# Side-chain substitutions in a nanobody against an ArsR family regulator

The target is an ArsR family transcriptional regulator from Halobacteria.

Target sequence: MAGPHTSRLTETFDLLSHPYRRYVLYYLTRESEAVGIDTLAAVIANWDGDGTKTPPGSGRRDVETALRHTHLPKLADAGIVLFGTNADAIEFRATDRFDRILEETARLDGYMQTAPSE

Starting nanobody, numbered sequentially along the chain: QVQLQESGGGLVQPGGSLRLSCAASGFTFNIYEMYWVRQAPEKGLEWVSTISALRGRTYYKDSVKGRFTVSRDNAKNTLYLQMNSLKPEDAAQYYCAKNSIPFGWGTLESLSRGQGTQVTVSS

Folding the sequences together gives this model.
Amino acid sequence: MAGPHTSRLTETFDLLSHPYRRYVLYYLTRESEAVGIDTLAAVIANWDGDGTKTPPGSGRRDVETALRHTHLPKLADAGIVLFGTNADAIEFRATDRFDRILEETARLDGYMQTAPSE
Amino acid sequence: QVQLQESGGGLVQPGGSLRLSCAASGFTFNIYEMYWVRQAPEKGLEWVSTISALRGRTYYKDSVKGRFTVSRDNAKNTLYLQMNSLKPEDAAQYYCAKNSIPFGWGTLESLSRGQGTQVTVSS
């Protein structure tokens, strides 16, 4: 869906510009199994403990609607995720293309470790 | 209100086994990554194990890898730690823990944890 002159880098930044898309990718890389859309919505709705990263009125249902109709289709069109044969199951399909960039955005978002630090 | 209640500790001989349990309530357990941490007398908190929300990934401190197994039952809101081949250095108060967000960062001190359960290893 990128225009004929859009660089791979520009596409990557566009995909990562929205926090819901970043949080989906952070969660999917920590799970090795397909994840339901309702689970992703619950994760995102609980992710922003300070409330400033989630727009006012964004409950779990609103997040699920945005994921289903905007964000997951955008990630799927880019080949980053797949919709499974069971409706609403989402698989992470990304290659090492995003590994460094996601690691850095997670660091900037303050959220990625495999274990709590001492 | 988040509540975590650990149980299953006790006295065991070196080489013995124990299974710890943690009953969780007051939050949506099945979306949270969960942790086991421990504290020996006059020492700081030490991370032991992590399990992802959907049980897809488990992580262990090197010194317990191969001996300890973390698991969870999301239908029962319960976290487990099977401890085999116990050593005197494993003796500690063991805590079940979670972050304020489904997964991510913080210090060990920032985790929500229960009252703990004591594991004592002596001959």

All structures and effects on binding described here are computed, so they are plausible estimates rather than measurements.

## CDR3, the target's aromatic cluster and its tail

The first candidate changes the binder's arginine 57 to leucine and phenylalanine 103 to tyrosine, and it is inferior by the score to the starting design, which remains the reference. In that design, Arg57 in CDR2 hydrogen-bonds to the backbone of target Thr29 and rests on Arg30, while Phe103 in CDR3 lies against target Tyr26, Tyr27, Arg30 and Trp47. The candidate cannot be placed reliably on the target, and neither substitution can be blamed alone.

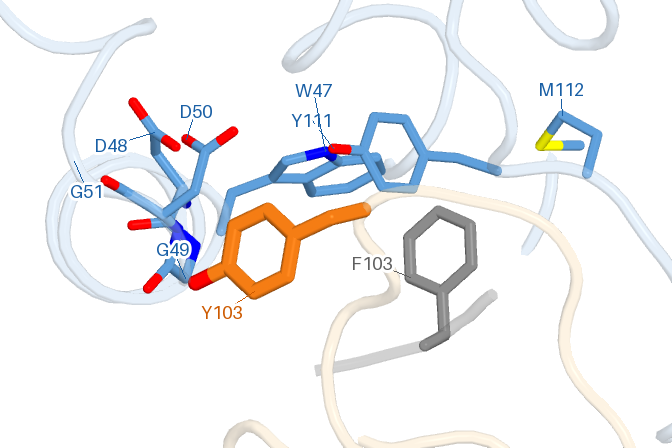
Phenylalanine 103 (old side chain, gray) to tyrosine (new, orange) is overlaid on the reference pose, with target residues including Trp47, Asp48 and Tyr111 in blue. The close-ups each come from a single predicted structure, whose polar contacts are dashed; the text counts only contacts that most of the models share.

Changing phenylalanine 103 to methionine leaves predicted binding about the same, and the reference stands. Methionine keeps the contacts with target Tyr26, Tyr27 and Trp47 and trades Arg30 for Tyr111. This cluster of aromatic residues apparently does not require a ring in return.

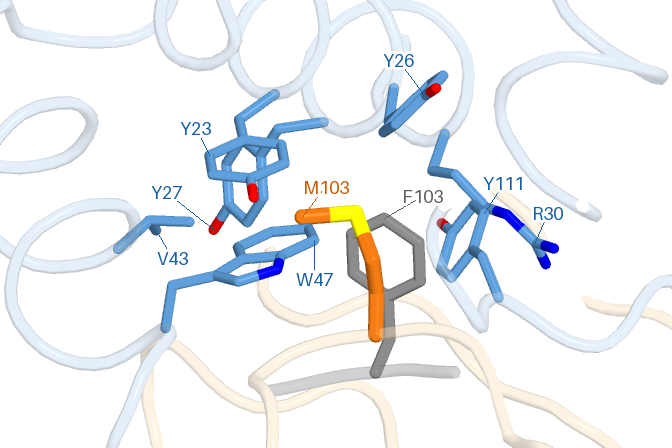
Phenylalanine 103 to methionine is shown among target Tyr26, Tyr27, Arg30, Trp47 and Tyr111.

The substitution of leucine 108 to lysine, also in CDR3, is predicted to weaken binding and is dropped. Leu108 rests on Pro116 in the target's C-terminal tail. A charged side chain may be a poor partner for that nonpolar ring, although the candidate has no dependable pose to confirm this.

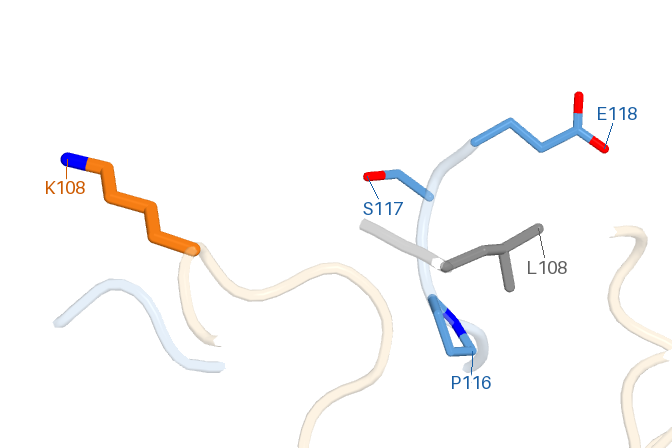
Leucine 108 to lysine is overlaid on the reference pose beside target Pro116, Ser117 and Glu118.

With phenylalanine 103 to isoleucine, the nanobody is predicted to bind more tightly, and this candidate becomes the reference. Ile103 retains the partners of phenylalanine and adds target Tyr111, suggesting that a compact, branched side chain fits the cluster better. Elsewhere, binder Phe27 reaches target Gly51 and binder Lys98 hydrogen-bonds to the backbone of target Asp50, while binder Pro102 and Trp105 lose packing on target Asn46 and Gln113, respectively.

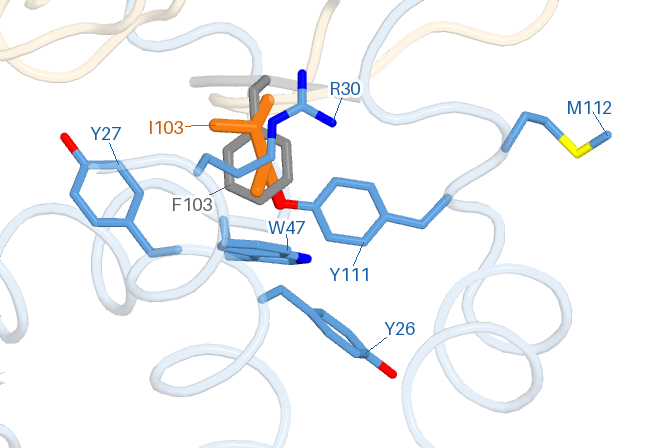
Phenylalanine 103 to isoleucine appears with target Tyr26, Tyr27, Arg30, Trp47 and Tyr111.

Combining isoleucine 103 to tyrosine with tryptophan 105 to histidine gives a candidate far inferior by the score. Binder Trp105 only grazes target Met112, Gln113 and Ala115 in the reference, whereas Ile103 is well packed. No reliable pose emerges, as with the earlier Tyr103 candidate. That casts suspicion on tyrosine, but each time a second substitution accompanies it.

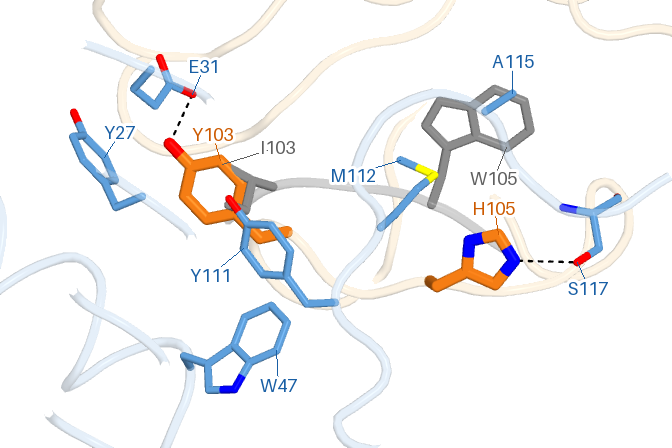
Isoleucine 103 to tyrosine and tryptophan 105 to histidine are drawn with target Tyr27, Trp47, Tyr111 and Met112.

On its own, isoleucine 103 to asparagine is predicted to weaken binding greatly, so isoleucine stays. The packing against the target's aromatic cluster gives way to an uncertain arrangement. Because the two side chains are broadly similar in size, polarity is the likely cause: burying an amide is costly unless new hydrogen bonds replace those it makes with water.

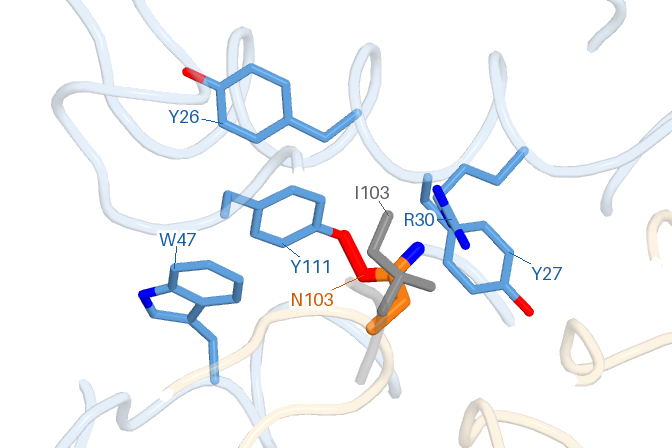
Isoleucine 103 to asparagine is shown with target Tyr26, Tyr27, Arg30, Trp47 and Tyr111.

## The target loops flanking the cluster

The next candidate carries arginine 55 to tyrosine in CDR2 and isoleucine 101 to asparagine in CDR3; it is superior by the score and becomes the reference. Where Arg55 scarcely reaches target Glu31, Tyr55 lies along target Glu31, Glu33 and Ala34, with hydrogen bonds to Glu31 and the Ala34 backbone. Asn101 keeps isoleucine's contact with target Trp47, gives up Tyr111 and hydrogen-bonds to the Asp48 backbone. Binder Leu54 also gains contact with target Tyr27, while binder Gly56 loses its bond to target Ser32. Either substitution could contribute to the gain.

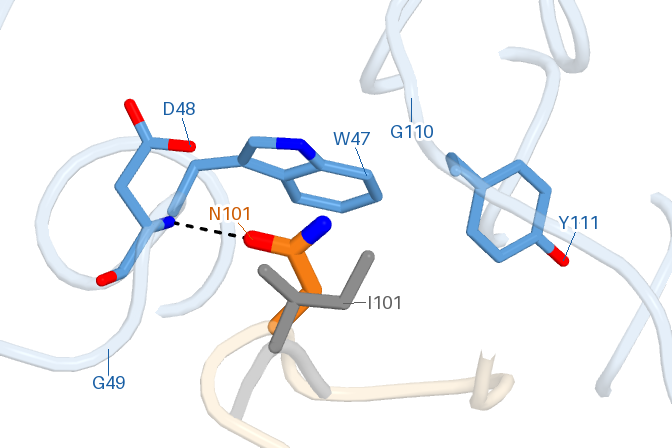
Isoleucine 101 to asparagine appears beside target Trp47, Asp48, Gly49 and Tyr111.

After a change of asparagine 101 to leucine, the nanobody is predicted to bind more weakly. Leucine still touches target Trp47, but its side chain cannot hydrogen-bond to the Asp48 backbone. Position 101 thus seems to benefit from a polar group, unlike nearby position 103, and Asn101 is retained.

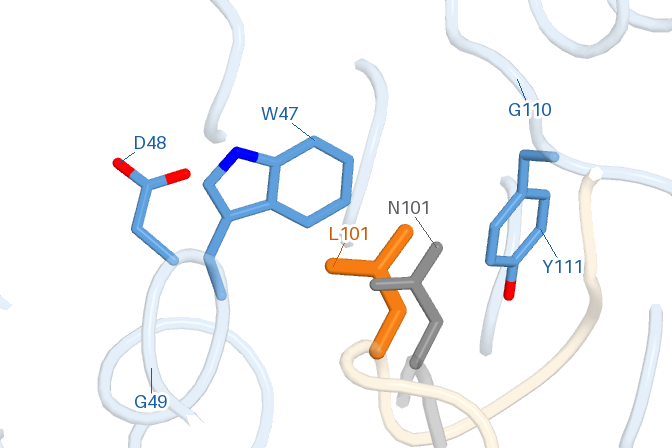
Asparagine 101 to leucine is drawn with target Trp47, Asp48, Gly49 and Tyr111.

Together, serine 100 to lysine and tryptophan 105 to proline are predicted to strengthen binding greatly, and both CDR3 substitutions enter the reference. Ser100 makes only glancing contacts, whereas Lys100 lies against target Asp48, a complementary charge, though no salt bridge is modelled. Trp105, which in the outgoing reference shares a backbone hydrogen bond with target Met112 and touches Thr114, yields to a proline that lines the tail from Gln113 to Pro116.

Binder Gly106 also gains a backbone hydrogen bond with target Ser117, and binder Asn101 gains a hydrogen bond to target Tyr111. Proline may hold the loop in a shape suited to the tail, but its share of the gain cannot be separated from that of lysine.

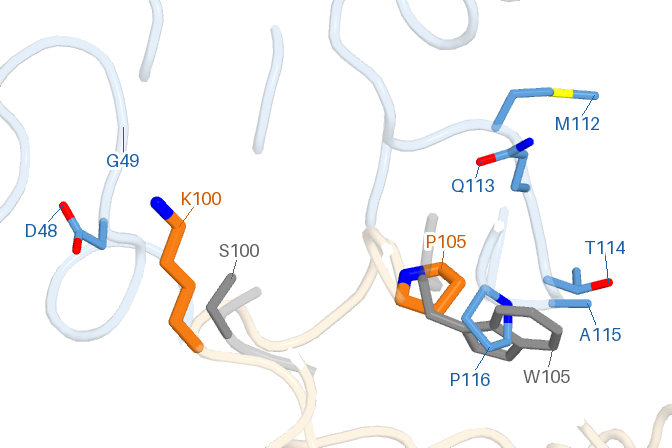
Tryptophan 105 to proline and serine 100 to lysine are shown with target Asp48, Gly49 and Met112 through Pro116.

## CDR1 and CDR2 against the target's helices

Changing alanine 53 to arginine makes the design far inferior by the score, and alanine is kept. In the reference, this CDR2 residue hydrogen-bonds through its backbone to target Glu31. The candidate has no trustworthy pose, perhaps because so close a backbone approach leaves little room for a long side chain.

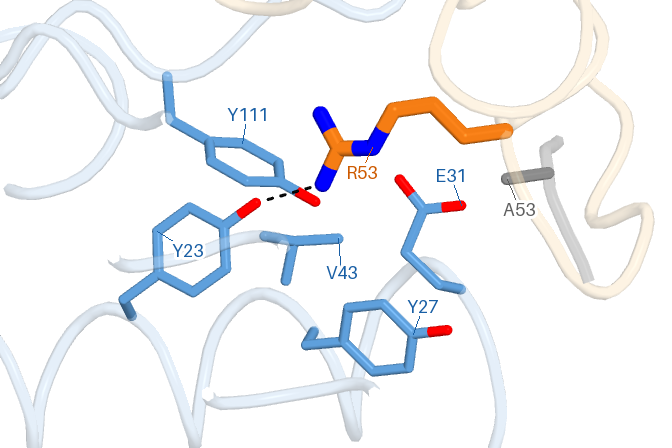
Alanine 53 to arginine appears with target Tyr23, Tyr27, Glu31 and Val43.

A candidate with isoleucine 31 to tyrosine and arginine 57 to lysine is predicted to bind much more weakly and is set aside. Ile31 in CDR1 covers target Ala42, Val43 and Asn46 and bonds through its backbone to target Tyr27; tyrosine keeps only Ala42. Binder position 57 is now marginal to the interface with either residue. Binder Leu54 also loses target Tyr27 and Thr39, and binder Asn101 its bond to target Tyr111. The contacts suggest a poorly fitting ring at 31, without isolating that effect.

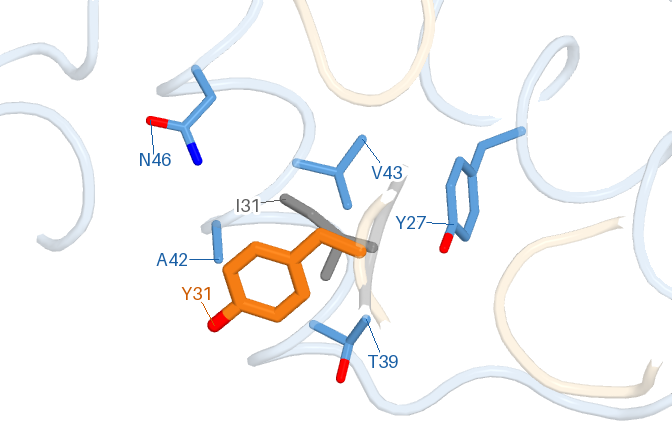
Isoleucine 31 to tyrosine is drawn beside target Tyr27, Thr39, Ala42, Val43 and Asn46.

Pairing alanine 53 to methionine with tyrosine 55 to phenylalanine is predicted to weaken binding sharply, leaving the reference unchanged. Met53 adds packing on target Tyr27, Arg30 and Glu31, but binder Leu54 loses its packing on Tyr27 and Glu31, and binder Ile31 its bond to Tyr27. Phe55, lacking the hydroxyl, neither bonds to nor rests on target Ala34. Crowding by methionine and the missing hydroxyl are both plausible causes; added contacts at one position need not improve the whole interface.

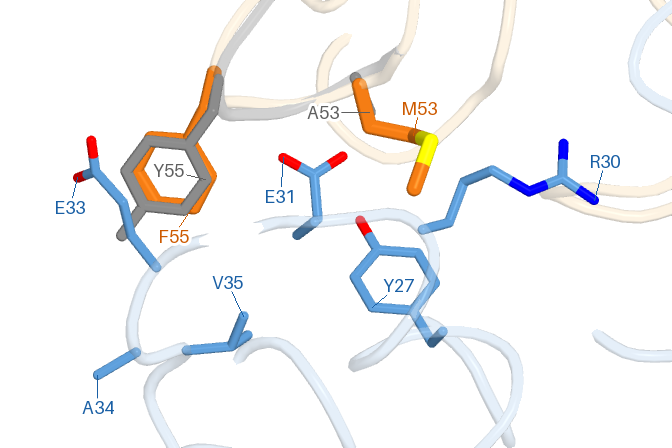
Tyrosine 55 to phenylalanine and alanine 53 to methionine are shown with target Tyr27, Arg30, Glu31 and Ala34.

## The CDR3 loop and the CDR2 edge

With isoleucine 103 to aspartate, the nanobody is predicted to bind much more weakly, and the reference stands. Ile103 nestles among target Tyr26, Tyr27, Arg30 and Trp47, whereas the candidate cannot be positioned with confidence. As with asparagine, the cost of burying a polar group is the probable reason, and the nearby positive charge of target Arg30 does not appear to offset it.

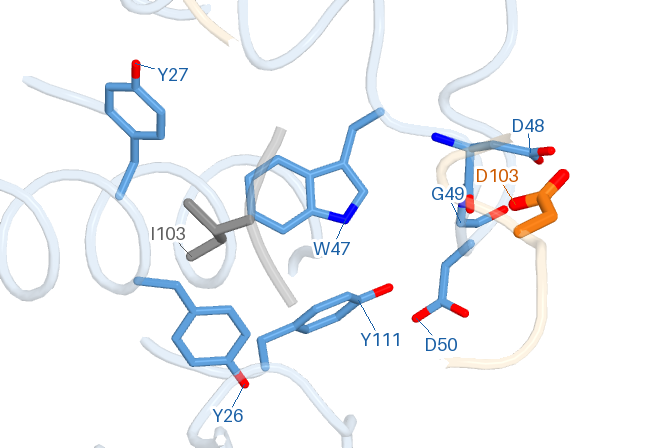
Isoleucine 103 to aspartate is overlaid on the reference pose with target Tyr26, Tyr27, Trp47, Asp48 and Tyr111.

The candidate bearing glycine 104 to methionine and glycine 106 to asparagine is far inferior by the score, so both glycines stay. Binder position 104 only skims the target before and after. Asn106 makes its backbone bond with target Gly110 instead of Ser117 and leans on Tyr111, while binder Pro105 loses target Gln113, Ala115 and Pro116. Glycine permits backbone angles that other residues resist, which may be what aligns this loop with the tail.

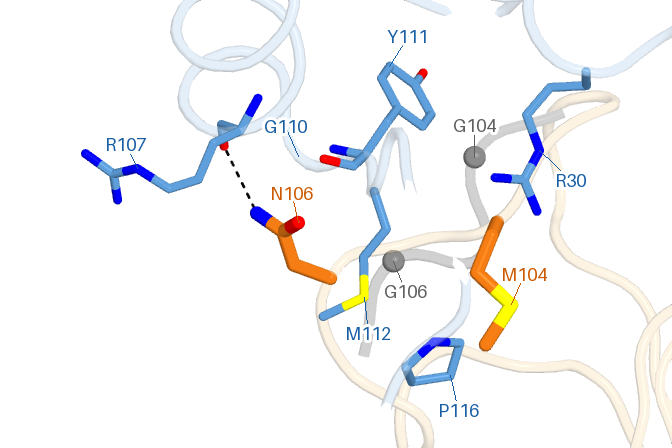
Glycine 106 to asparagine and glycine 104 to methionine appear with target Arg30, Gly110, Tyr111 and Pro116, with the reference binder overlaid on the candidate's pose.

Returning tyrosine 55 to arginine is predicted to weaken binding, and tyrosine is retained. Its packing and hydrogen bonds along target Glu31, Glu33 and Ala34 shrink to a faint touch on Glu31, and neighboring binder Leu54 loses target Tyr27 and Thr39. Because this substitution is made alone, it indicates that Tyr55 contributes in its own right, perhaps partly by steadying Leu54.

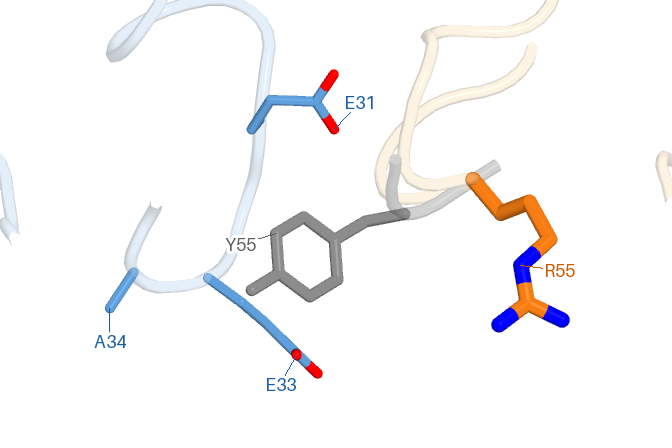
Tyrosine 55 to arginine is drawn beside target Glu31, Glu33 and Ala34.

Changing isoleucine 103 to phenylalanine, the starting residue, yields a candidate predicted to bind far more weakly, so it is not carried forward. The ring keeps target Tyr26 and Tyr27 but exchanges Arg30 and Trp47 for Val43 and Tyr111. Binder Asn101 loses its bond to target Tyr111, and binder Pro105 shifts from target Gln113 and Thr114 to Gly110 and Tyr111. Although binder Tyr35 gains contact with target Pro116, the larger side chain seems to disturb the seating of CDR3.

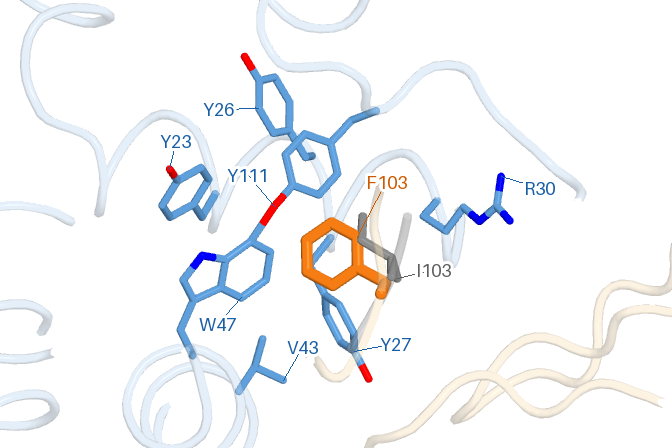
Isoleucine 103 to phenylalanine is shown among target Tyr26, Tyr27, Arg30, Val43, Trp47 and Tyr111.

Serine 52 to arginine together with glycine 104 to phenylalanine is far inferior by the score, and neither is kept. In the reference, Ser52 in CDR2 hydrogen-bonds to target Glu31, and Gly104 brushes target Arg30, Gly110, Tyr111 and Gln113. Both substitutions add considerable bulk near the target, so crowding is possible, but without a reliable pose the contacts cannot settle the cause.

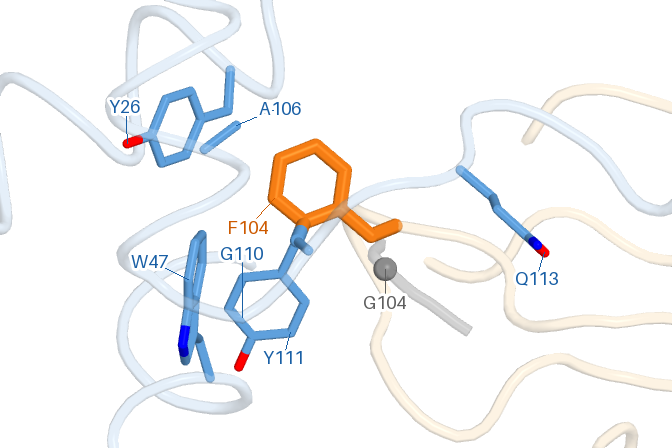
Glycine 104 to phenylalanine appears with target Tyr26, Trp47, Gly110, Tyr111 and Gln113.

The substitution of proline 102 to asparagine is predicted to weaken binding greatly, and proline remains. Pro102 sits against target Tyr27, Val43, Asn46 and Trp47, while the candidate's placement is uncertain. Asparagine removes both a nonpolar ring and a restraint on the CDR3 backbone, and either loss could matter.

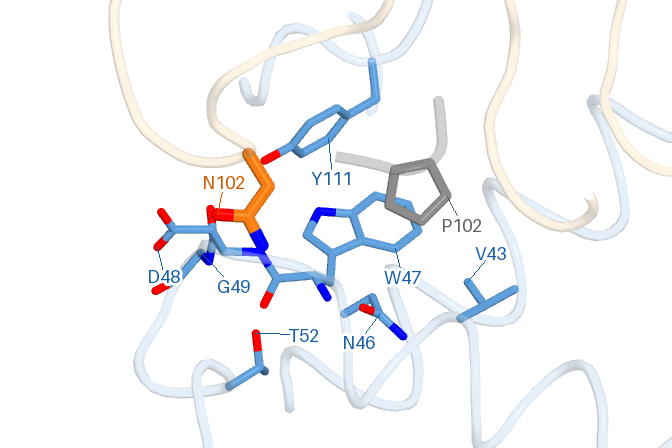
Proline 102 to asparagine is overlaid on the reference pose beside target Val43, Asn46, Trp47 and Asp48.

## The whole interface

The best design of the series is the standing reference, which differs from the start by Tyr55, Lys100, Asn101, Ile103 and Pro105. It is far superior by the score to the starting nanobody, and its interface is predicted with confidence.

Final nanobody: QVQLQESGGGLVQPGGSLRLSCAASGFTFNIYEMYWVRQAPEKGLEWVSTISALYGRTYYKDSVKGRFTVSRDNAKNTLYLQMNSLKPEDAAQYYCAKNKNPIGPGTLESLSRGQGTQVTVSS

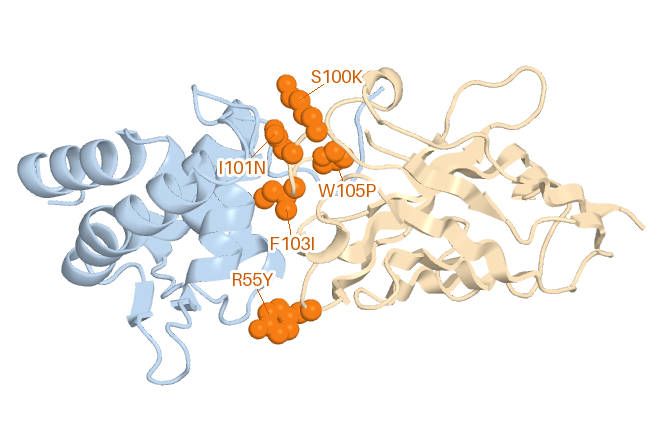
The final complex has the target in pale blue and the binder in pale orange, with side chains that differ from the start as orange spheres.

At the center, the predictions favor a compact, nonpolar side chain at binder position 103, facing target Tyr26, Tyr27, Arg30 and Trp47. Isoleucine is the best of those tried, with proline beside it at 102. Position 101 prefers a hydrogen-bonding asparagine near target Asp48 and Tyr111. Lys100 beside target Asp48 and Pro105 along the target's tail are favored as a pair, with glycines at 104 and 106 and a nonpolar Leu108 on target Pro116.

In CDR2, the favored arrangement gathers hydrogen bonds around target Glu31, using small residues at 52 and 53, leucine at 54 and tyrosine at 55. In CDR1, Ile31 covers target Ala42, Val43 and Asn46, and binder Glu33 forms a salt bridge with target Arg30, though no candidate tests that bridge.

The predictions disfavor polar, charged or aromatic residues at binder position 103, leucine at 101, asparagine at 102, lysine at 108 and arginine at 53 or 55. Added bulk at 31, 52, 104 and 106 also looks unfavorable, though that evidence comes only from paired substitutions.